# An antibody Fv against a rotifer cytidyltransferase-like protein

The starting design was an antibody Fv seated on a cytidyltransferase-like domain-containing protein from Bdelloidea, possibly just one domain of it. Structures and outcomes here all came from structure prediction, and no binding was measured.

Target: MHSESTTDLSNLHFNLNSNIGDRDNVVLIMTGALNPIHRGHISIMIKTREHLERVNNFNVIAGYISPTHDDYVRRKLKNELILGRHRIEMCRRAIDEARQQHWLSIDKAECVGKLTFSPIH

Starting Fv: VH: EVQLVESGGDLVKPGGSLKLSCAASRFTFSDYAMSWVRQTPDKRLEWVATIVGIDSYTYYPDSVKGRFTISRDNAKNTLYLQMSSLRSEDTAMYYCARHQYRSLYYWGQGTSVTVSS VL: DVVMTQTPLSLPVSLGDQASISCRSSQSLPQSYGGSYLHWYLQKPGQSPKVLMYKASNRASGVSDRFSGSGSGTDFTLKISRVEAEDLGVYFCSQILQKPATFGAGTKLELK

A model of the two together, with the target as the first chain:
Amino acid sequence: MHSESTTDLSNLHFNLNSNIGDRDNVVLIMTGALNPIHRGHISIMIKTREHLERVNNFNVIAGYISPTHDDYVRRKLKNELILGRHRIEMCRRAIDEARQQHWLSIDKAECVGKLTFSPIH
Amino acid sequence: EVQLVESGGDLVKPGGSLKLSCAASRFTFSDYAMSWVRQTPDKRLEWVATIVGIDSYTYYPDSVKGRFTISRDNAKNTLYLQMSSLRSEDTAMYYCARHQYRSLYYWGQGTSVTVSS
Amino acid sequence: DVVMTQTPLSLPVSLGDQASISCRSSQSLPQSYGGSYLHWYLQKPGQSPKVLMYKASNRASGVSDRFSGSGSGTDFTLKISRVEAEDLGVYFCSQILQKPATFGAGTKLELK
């Protein structure tokens, strides 16, 4: 396992393999500057999951928070930019404080100045 | 019905090694996360290891990390626990468990490990 | 680590009594539609643990409707409406989503 993987799939696999059933499996993705992340961002993820699970009978197995690339954030926010590595750590802390680490993860690809995709099957 | 049968428990000396097996049947083994849980002599339950997929993700508590290795052979429908550097506090009944509902839903009968001089 | 605290540790009963067992977690447990990820096991004498309730309030297959579970967040309760001899043993609560997976110390349901 390379420590440089941009997408940590551990929550996805754990939650998929720990509950096999007929419900469709869904992954939620939130993108944005997240400069910085706040409680409203986490609340939206939680409420969306709850809605999809209740109304659509989906199995939400993972959620990814993907801060946008520093170059995009710099153009949009200019002098208020928080560098990507700091925005990533703020996201990690926000997930932990909300006690959502069992399903929420950070997608690091956009923040570290490199766009990479891992195949997901 | 799901069937899990553990084997390989034995009496070993401190510092020794032992490999436990869990034979699984009556379900599609490769689809499910599997765990080892132990029950110590004081009857407390302690999680020991989890494996998800084909050796892609493994999880351990600090108490066994570096000493125990969980693995699986999906062709043989068998789960393993390789234990090394065994200590007296590793003495326990070891259970294999299959996940469902994000719980340890199905348990085997257990296999006994005693670590004593 | 999430500490699971069960009370009481020993629960003497007469057959036919109501029984109530508490499990408190040191952190709020994850929840989805269909319940919180808190599970109950019964270990009868000489046997391995067997799942009794999953996701707080859902009875496992074959479990009598005399058993009911409730709770969310940090406080969970298992109730038995009329205790029968087959219910005697040790009850454990557990969670596995907030690693490391943890169990309560157990509540022994025994005859007075």

Numbering is sequential along each chain. The heavy chain cradled the target's helix from Ser10 to Ser18 and the loop beyond it. Target Phe14 lay among side chains from both chains, while Asn17 and Ser18 hydrogen-bonded to heavy-chain backbone. The light chain reached target Arg49 and Arg54 on a second helix, and Arg99 and His102 in a loop. Each variant was compared with its parent, the best design so far.

## The rim around target Phe14

The first variant changed heavy tyrosine 57 to glutamine and light leucine 97 to methionine. The tyrosine had lain against target Leu9, Ser10 and His13, the leucine against Phe14 and His102. The modelled interaction got much weaker, with no reliable placement of the Fv. Losing the ring's broad cover of the helix was one plausible cause.

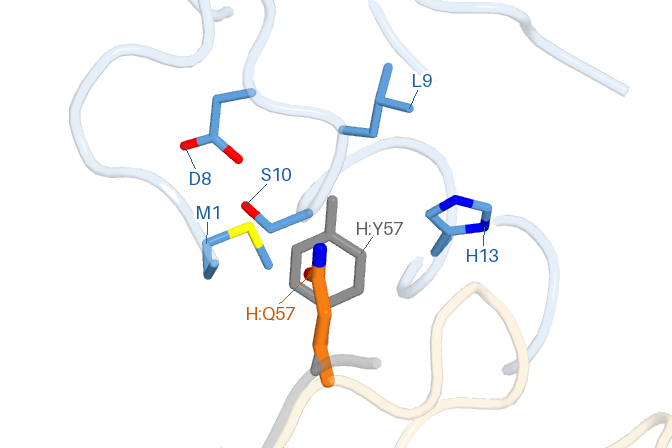
Heavy tyrosine 57 to glutamine, overlaid on the parent's pose near target Leu9, Ser10 and His13, with the old side chain gray, the new orange and the target blue. In every panel, a dashed line is a polar contact in that particular model; a bond that most other predictions lack is treated as absent in the text.

Next, heavy aspartate 31 went to valine, heavy serine 56 to asparagine and light proline 30 to aspartate. Asp31 had bonded to target Asn17 through its backbone, Ser56 had no regular partner, and Pro30 had rested on target His102. This variant was far inferior by the score and its pose was uncertain. Valine could have made the same backbone bond, so that contact offered no explanation.

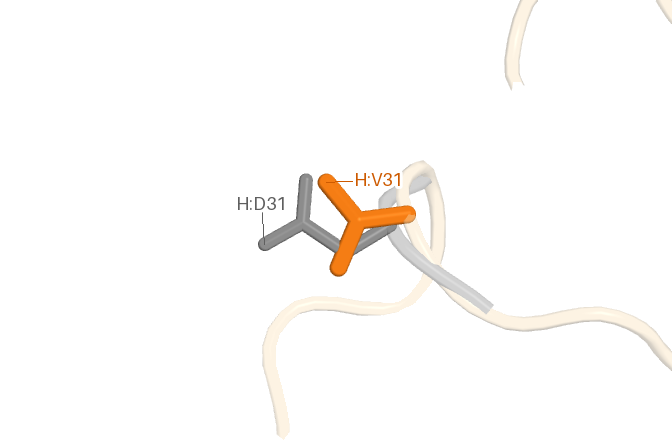
Heavy aspartate 31 to valine on the parent's pose, with no target residue near enough to draw.

Light proline 30 to aspartate was then paired with light lysine 99 to leucine, altering contacts with target His102 and Phe14 respectively. The pair was predicted to destabilize the complex severely, leaving no trustworthy pose. The new carboxylate or the loss of lysine's long, amine-tipped chain could have been responsible.

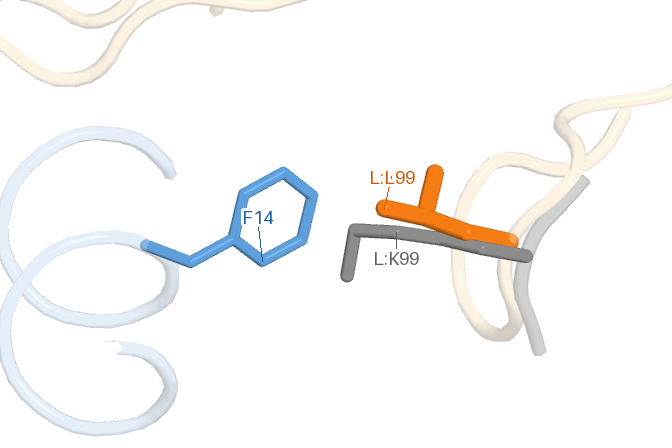
Light lysine 99 to leucine beside target Phe14.

## Heavy CDR3 and its neighbours

One variant combined heavy tyrosine 59 to leucine, heavy arginine 102 to tyrosine, light proline 30 to alanine and light leucine 97 to tyrosine. On the target, Tyr59 had touched Ser10 and Phe14, Pro30 His102, and Leu97 Phe14 and His102. Arg102 had packed against Asn15 and Ser18, bonding to Asn59 and, backbone to backbone, Ser18.

The score was essentially unchanged, and the parent stayed. Heavy Tyr102 kept both bonds and lay against Asn15 and Asn19, while heavy Leu59 retained only Phe14. Light Ala30 lost contact, and light Tyr97 kept His102 and bonded to Arg49. Gains and losses may have cancelled.

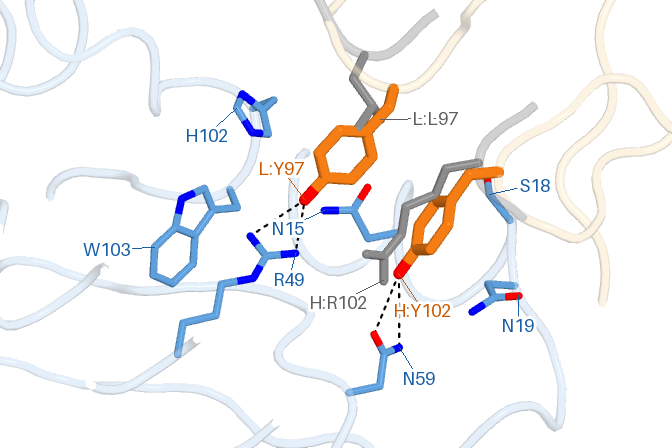
Heavy arginine 102 to tyrosine and light leucine 97 to tyrosine, with target Asn15, Ser18, Asn19, Arg49 and His102.

Heavy glutamine 100 to phenylalanine came with heavy arginine 102 to leucine and light serine 32 to arginine. Gln100 had touched target Asn19 and bonded to the Ile20 backbone, Arg102 had its contacts around Ser18, and Ser32 had grazed Glu53. Binding was predicted to diminish sharply, and the model found no convincing arrangement. Both heavy changes removed side-chain hydrogen bonding from a polar patch, which may have contributed.

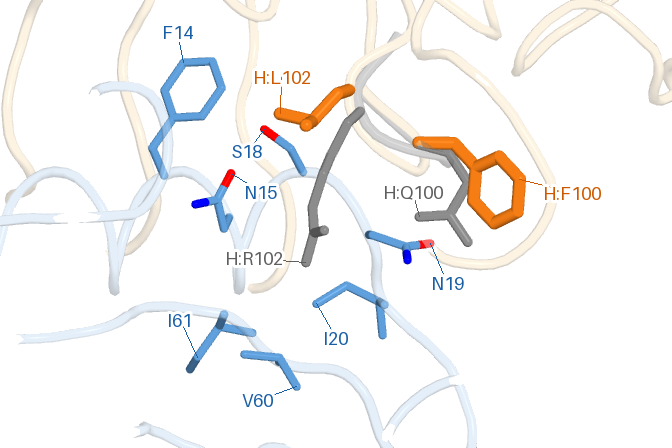
Heavy arginine 102 to leucine and glutamine 100 to phenylalanine, on the parent's pose near target Asn15, Ser18, Asn19 and Ile20.

Heavy tyrosine 101 to histidine and heavy arginine 102 to phenylalanine then altered both residues whose backbones bonded to target Ser18. This variant was superior by the score and became the parent. Both backbone bonds survived, and Phe102 gave up Asn59 but covered Asn15, Ser18 and Asn19. Heavy Gln100 also gained packing on Ile20, and light Tyr37 a bond to Arg49. A flat ring probably suited these small polar residues, although neither change was tested alone.

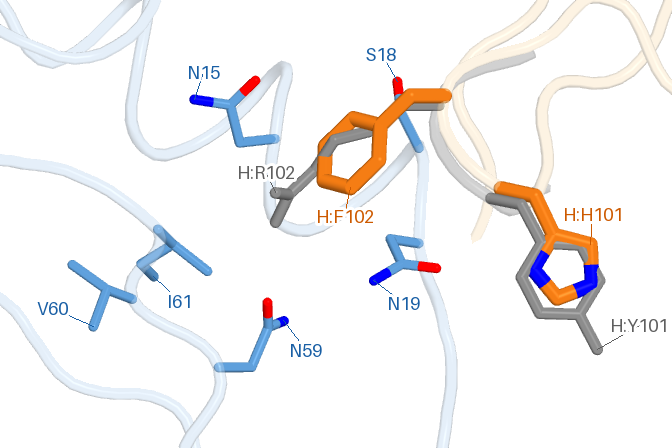
Heavy arginine 102 to phenylalanine and tyrosine 101 to histidine, near target Asn15, Ser18, Asn19 and Asn59.

The following variant took heavy aspartate 55 to asparagine, heavy histidine 101 to serine, light tyrosine 33 to arginine and light lysine 99 to valine. Asp55 had no steady contact, His101 had bonded to target Ser18, Tyr33 had leaned on Glu53 and Arg54, and Lys99 on Phe14. The modelled interaction became far weaker, without a dependable pose. Arginine near target Arg54 might have been repelled, and valine might have fallen short of Phe14.

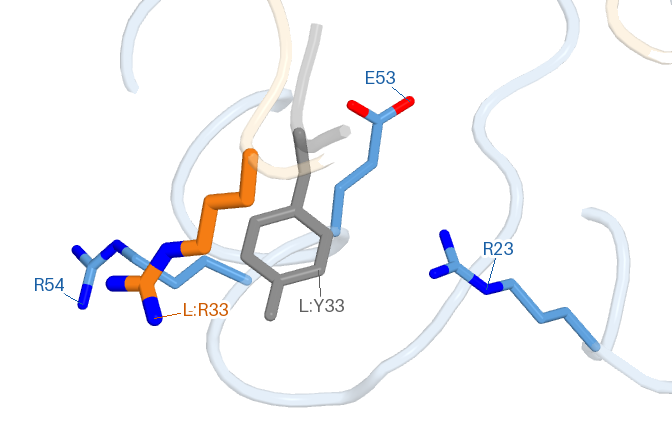
Light tyrosine 33 to arginine on the parent's pose, with target Arg23, Glu53 and Arg54.

Heavy glutamine 100 to glutamate and heavy phenylalanine 102 to proline affected the contacts with target Asn19 and Ile20, and with Asn15, Ser18 and Asn19, respectively. They were predicted to destabilize the complex greatly, and the docking was unresolved. Glutamate lacks glutamine's side-chain hydrogen-bond donor and proline lacks a backbone NH, so either could have broken a bond to the target's main chain.

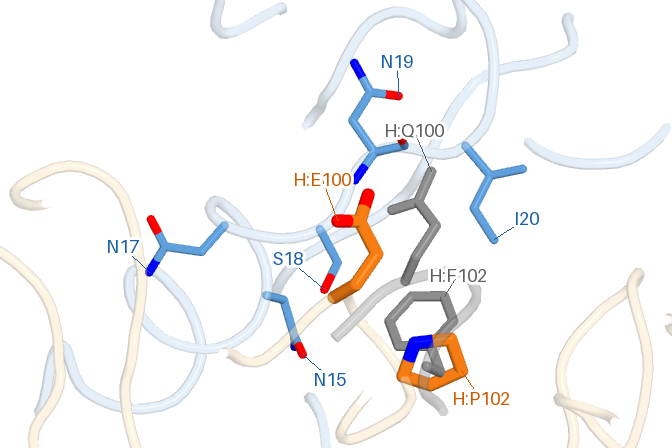
Heavy glutamine 100 to glutamate and phenylalanine 102 to proline, beside target Asn15 and Asn17 through Ile20.

## Heavy CDR2 and the surrounding loops

Heavy tyrosine 57 to asparagine was combined with light serine 28 to glycine, proline 30 to threonine and tyrosine 33 to phenylalanine. Tyr57 had covered target Leu9, Ser10 and His13 and, in this parent, bonded to the Leu9 backbone. Ser28 had brushed Arg99, Pro30 had met His102, and Tyr33 Glu53 and Arg54. The result was far inferior by the score, with no credible binding mode. Suspicion again fell on the missing ring at heavy 57.

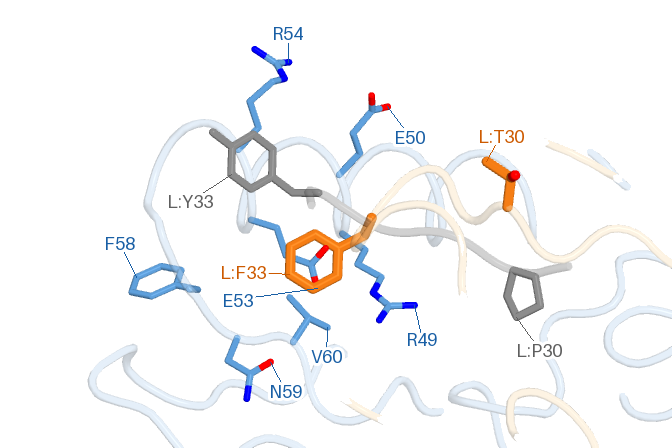
Light tyrosine 33 to phenylalanine and proline 30 to threonine, on the parent's pose near target Arg49, Glu50, Glu53 and Arg54.

Heavy tyrosine 57 to asparagine recurred with heavy tyrosine 59 to phenylalanine, heavy phenylalanine 102 to asparagine and light tyrosine 37 to tryptophan. The three tyrosines had bonded to the target's Leu9 backbone, Ser10 backbone and Arg49 respectively, and Phe102 had covered Asn15, Ser18 and Asn19. Predicted binding diminished greatly.

Heavy Asn57 only skimmed Ser10, heavy Phe59 Phe14, and light Trp37 His102. Heavy Asn102 bonded to Ser18 and Asn19 but lost the ring's packing. Heavy Val52 and Ile54 gained contacts along the helix, apparently too little to replace the lost aromatic cover.

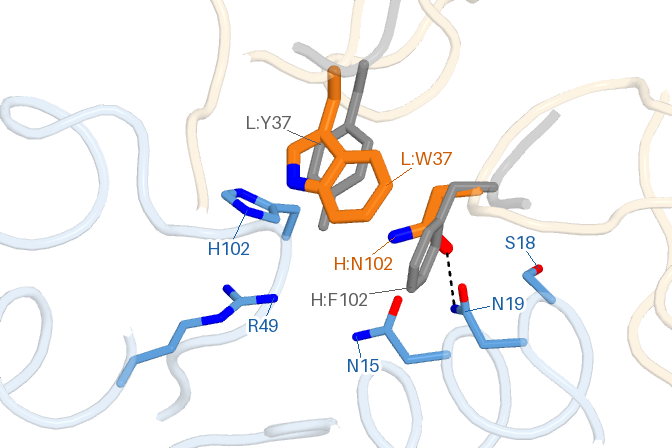
Heavy phenylalanine 102 to asparagine and light tyrosine 37 to tryptophan, with target Asn15, Ser18, Asn19, Arg49 and His102.

Another variant changed heavy alanine 33 to leucine, aspartate 55 to serine, histidine 99 to proline and phenylalanine 102 to leucine. Ala33 had sat against target Asn17 with a backbone bond, and Asp55 had been free. His99 had touched Phe14 and bonded to Ser18, beside Phe102's patch. The modelled interaction weakened drastically and the pose became unreliable. Leucine may have crowded Asn17, while proline removed a ring from beside Phe14.

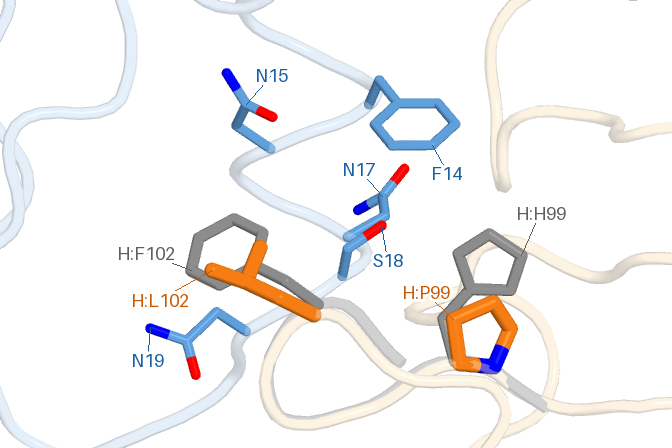
Heavy phenylalanine 102 to leucine and histidine 99 to proline, on the parent's pose near target Phe14, Asn15, Ser18 and Asn19.

Heavy valine 52 to lysine accompanied light serine 32 to asparagine. The valine had nestled against target His13 and Phe14, and the serine had barely reached Arg49 and Glu53. The variant was much inferior by the score and could not be placed with confidence. A long, charged side chain probably fitted poorly in valine's compact niche.

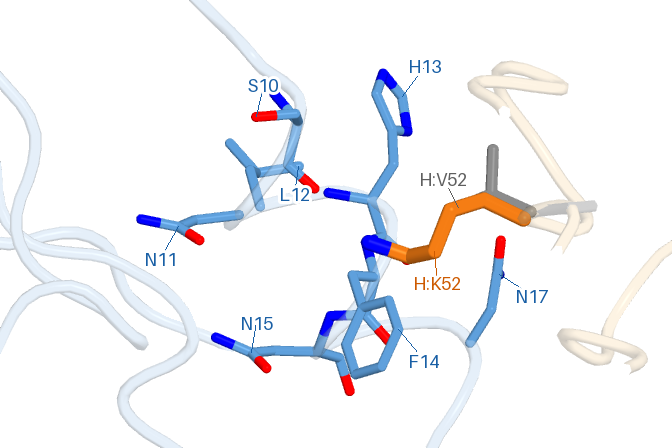
Heavy valine 52 to lysine on the parent's pose, near target His13, Phe14 and Asn17.

Heavy tyrosine 32 to glycine was tried with heavy tyrosine 59 to phenylalanine. Tyr32 had packed against target Ile20, while Tyr59 had contacted Phe14 and bonded to Ser10. Strong destabilization was predicted, with no settled pose. Since an earlier variant had tolerated leucine at 59, uncovering Ile20 seemed the likelier cause.

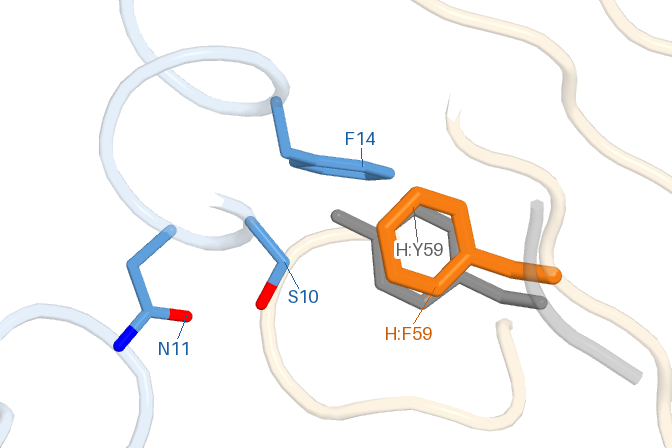
Heavy tyrosine 59 to phenylalanine, with target Ser10, Asn11 and Phe14.

## The light chain and the second helix

Light tyrosine 33 to asparagine and light tyrosine 37 to phenylalanine replaced the residues that had packed on target Glu53 and Arg54 and bonded to Arg49, respectively. The modelled interaction got weaker. Asn33 kept only Glu53, and Phe37 merely brushed His102. The smaller footprint on the second helix probably accounted for the decline.

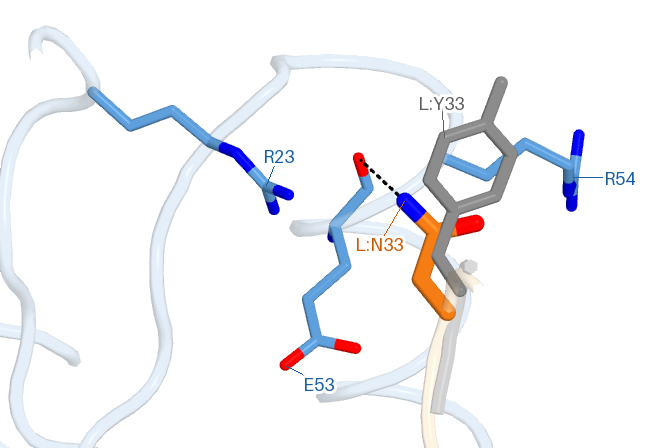
Light tyrosine 33 to asparagine, with target Arg23, Glu53 and Arg54.

Heavy phenylalanine 102 to histidine came with light serine 36 to threonine, isoleucine 96 to leucine and glutamine 98 to asparagine. Phe102 had covered target Asn15, Ser18 and Asn19, and Ser36 had no lasting contact. Ile96 had grazed Phe14, and Gln98 Arg99 and Gln101. The set was predicted to boost binding and was carried forward.

Heavy His102 kept the Ser18 backbone bond, packed on Ser18 and Asn19, and bonded to Asn15. Light Leu96 now pressed on Phe14, while Thr36 and Asn98 contributed little or no contact. Light Tyr33 gained a backbone bond to Glu53, and Tyr37 lost Arg49. A polar ring and closer packing on Phe14 may both have helped.

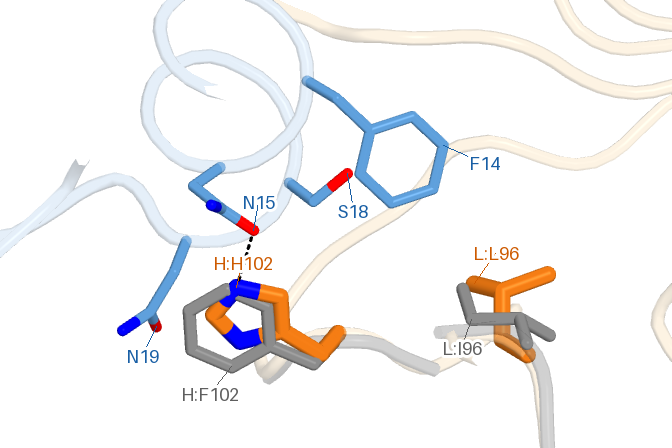
Heavy phenylalanine 102 to histidine and light isoleucine 96 to leucine, with target Phe14, Asn15, Ser18 and Asn19.

Light proline 30 to serine, tyrosine 33 to tryptophan and proline 100 to serine followed. Pro30 had touched target His102, Tyr33 had engaged Glu53 and Arg54, and Pro100 had no regular partner. The changes were predicted to stabilize the complex and were kept.

Neither serine made steady contact, but Trp33 spread across target Ile46, Arg49, Glu50, Glu53 and Trp103. Heavy His102 switched its side-chain bond from Asn15 to Asn19, and heavy His99 lost its bond to Ser18. Heavy Ala33 gained Phe14 as Tyr59 left it and bonded to Ser10. The indole's broad packing was the likeliest benefit, though removing two prolines may also have let the loops adjust.

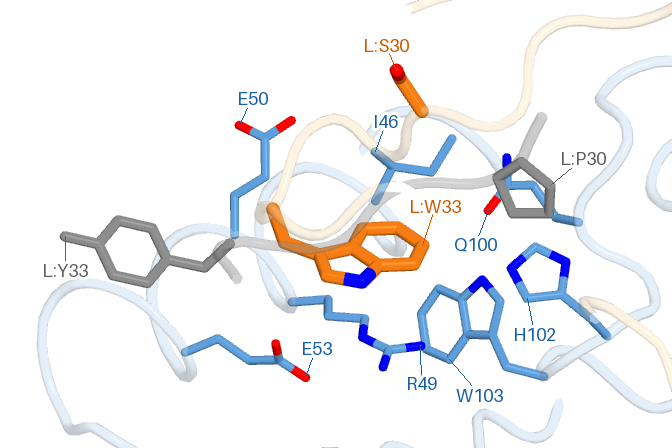
Light tyrosine 33 to tryptophan and proline 30 to serine, with target Ile46, Arg49, Glu50, Glu53, His102 and Trp103.

## The assembled interface

That variant was the overall best, far superior to the start by the score and with a confidently predicted interface. It carried heavy His101 and His102, and light Ser30, Trp33, Thr36, Leu96, Asn98 and Ser100.

Final Fv: VH: EVQLVESGGDLVKPGGSLKLSCAASRFTFSDYAMSWVRQTPDKRLEWVATIVGIDSYTYYPDSVKGRFTISRDNAKNTLYLQMSSLRSEDTAMYYCARHQHHSLYYWGQGTSVTVSS VL: DVVMTQTPLSLPVSLGDQASISCRSSQSLSQSWGGTYLHWYLQKPGQSPKVLMYKASNRASGVSDRFSGSGSGTDFTLKISRVEAEDLGVYFCSQLLNKSATFGAGTKLELK

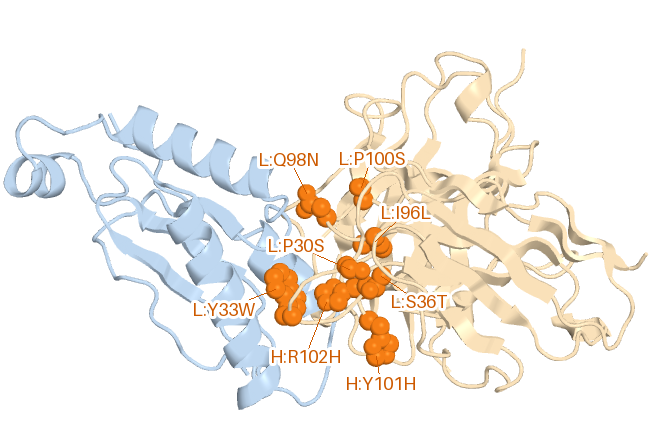
The final complex, with the target pale blue, the Fv pale orange and the changed side chains as orange spheres.

## What the target wanted

The predictions favored enclosing target Phe14 with compact heavy Ala33, Thr50 and Val52, alongside heavy His99 and light Lys99. They favored tyrosines at heavy 57 and 32 to cover the helix's start and Ile20, backbone bonds to Asn17 and Ser18, and the amide of heavy Gln100 for the Ile20 backbone. Heavy 102 fared best with a ring, particularly histidine, and light 33 with tryptophan against the second helix.

Variants fared poorly when they shrank those aromatics, put proline in heavy CDR3, placed bulk or charge at heavy 33 or 52, brought aspartate to light 30, or replaced light Lys99 with a branched hydrophobe. Every change travelled with others, so these preferences remained inferences from combinations.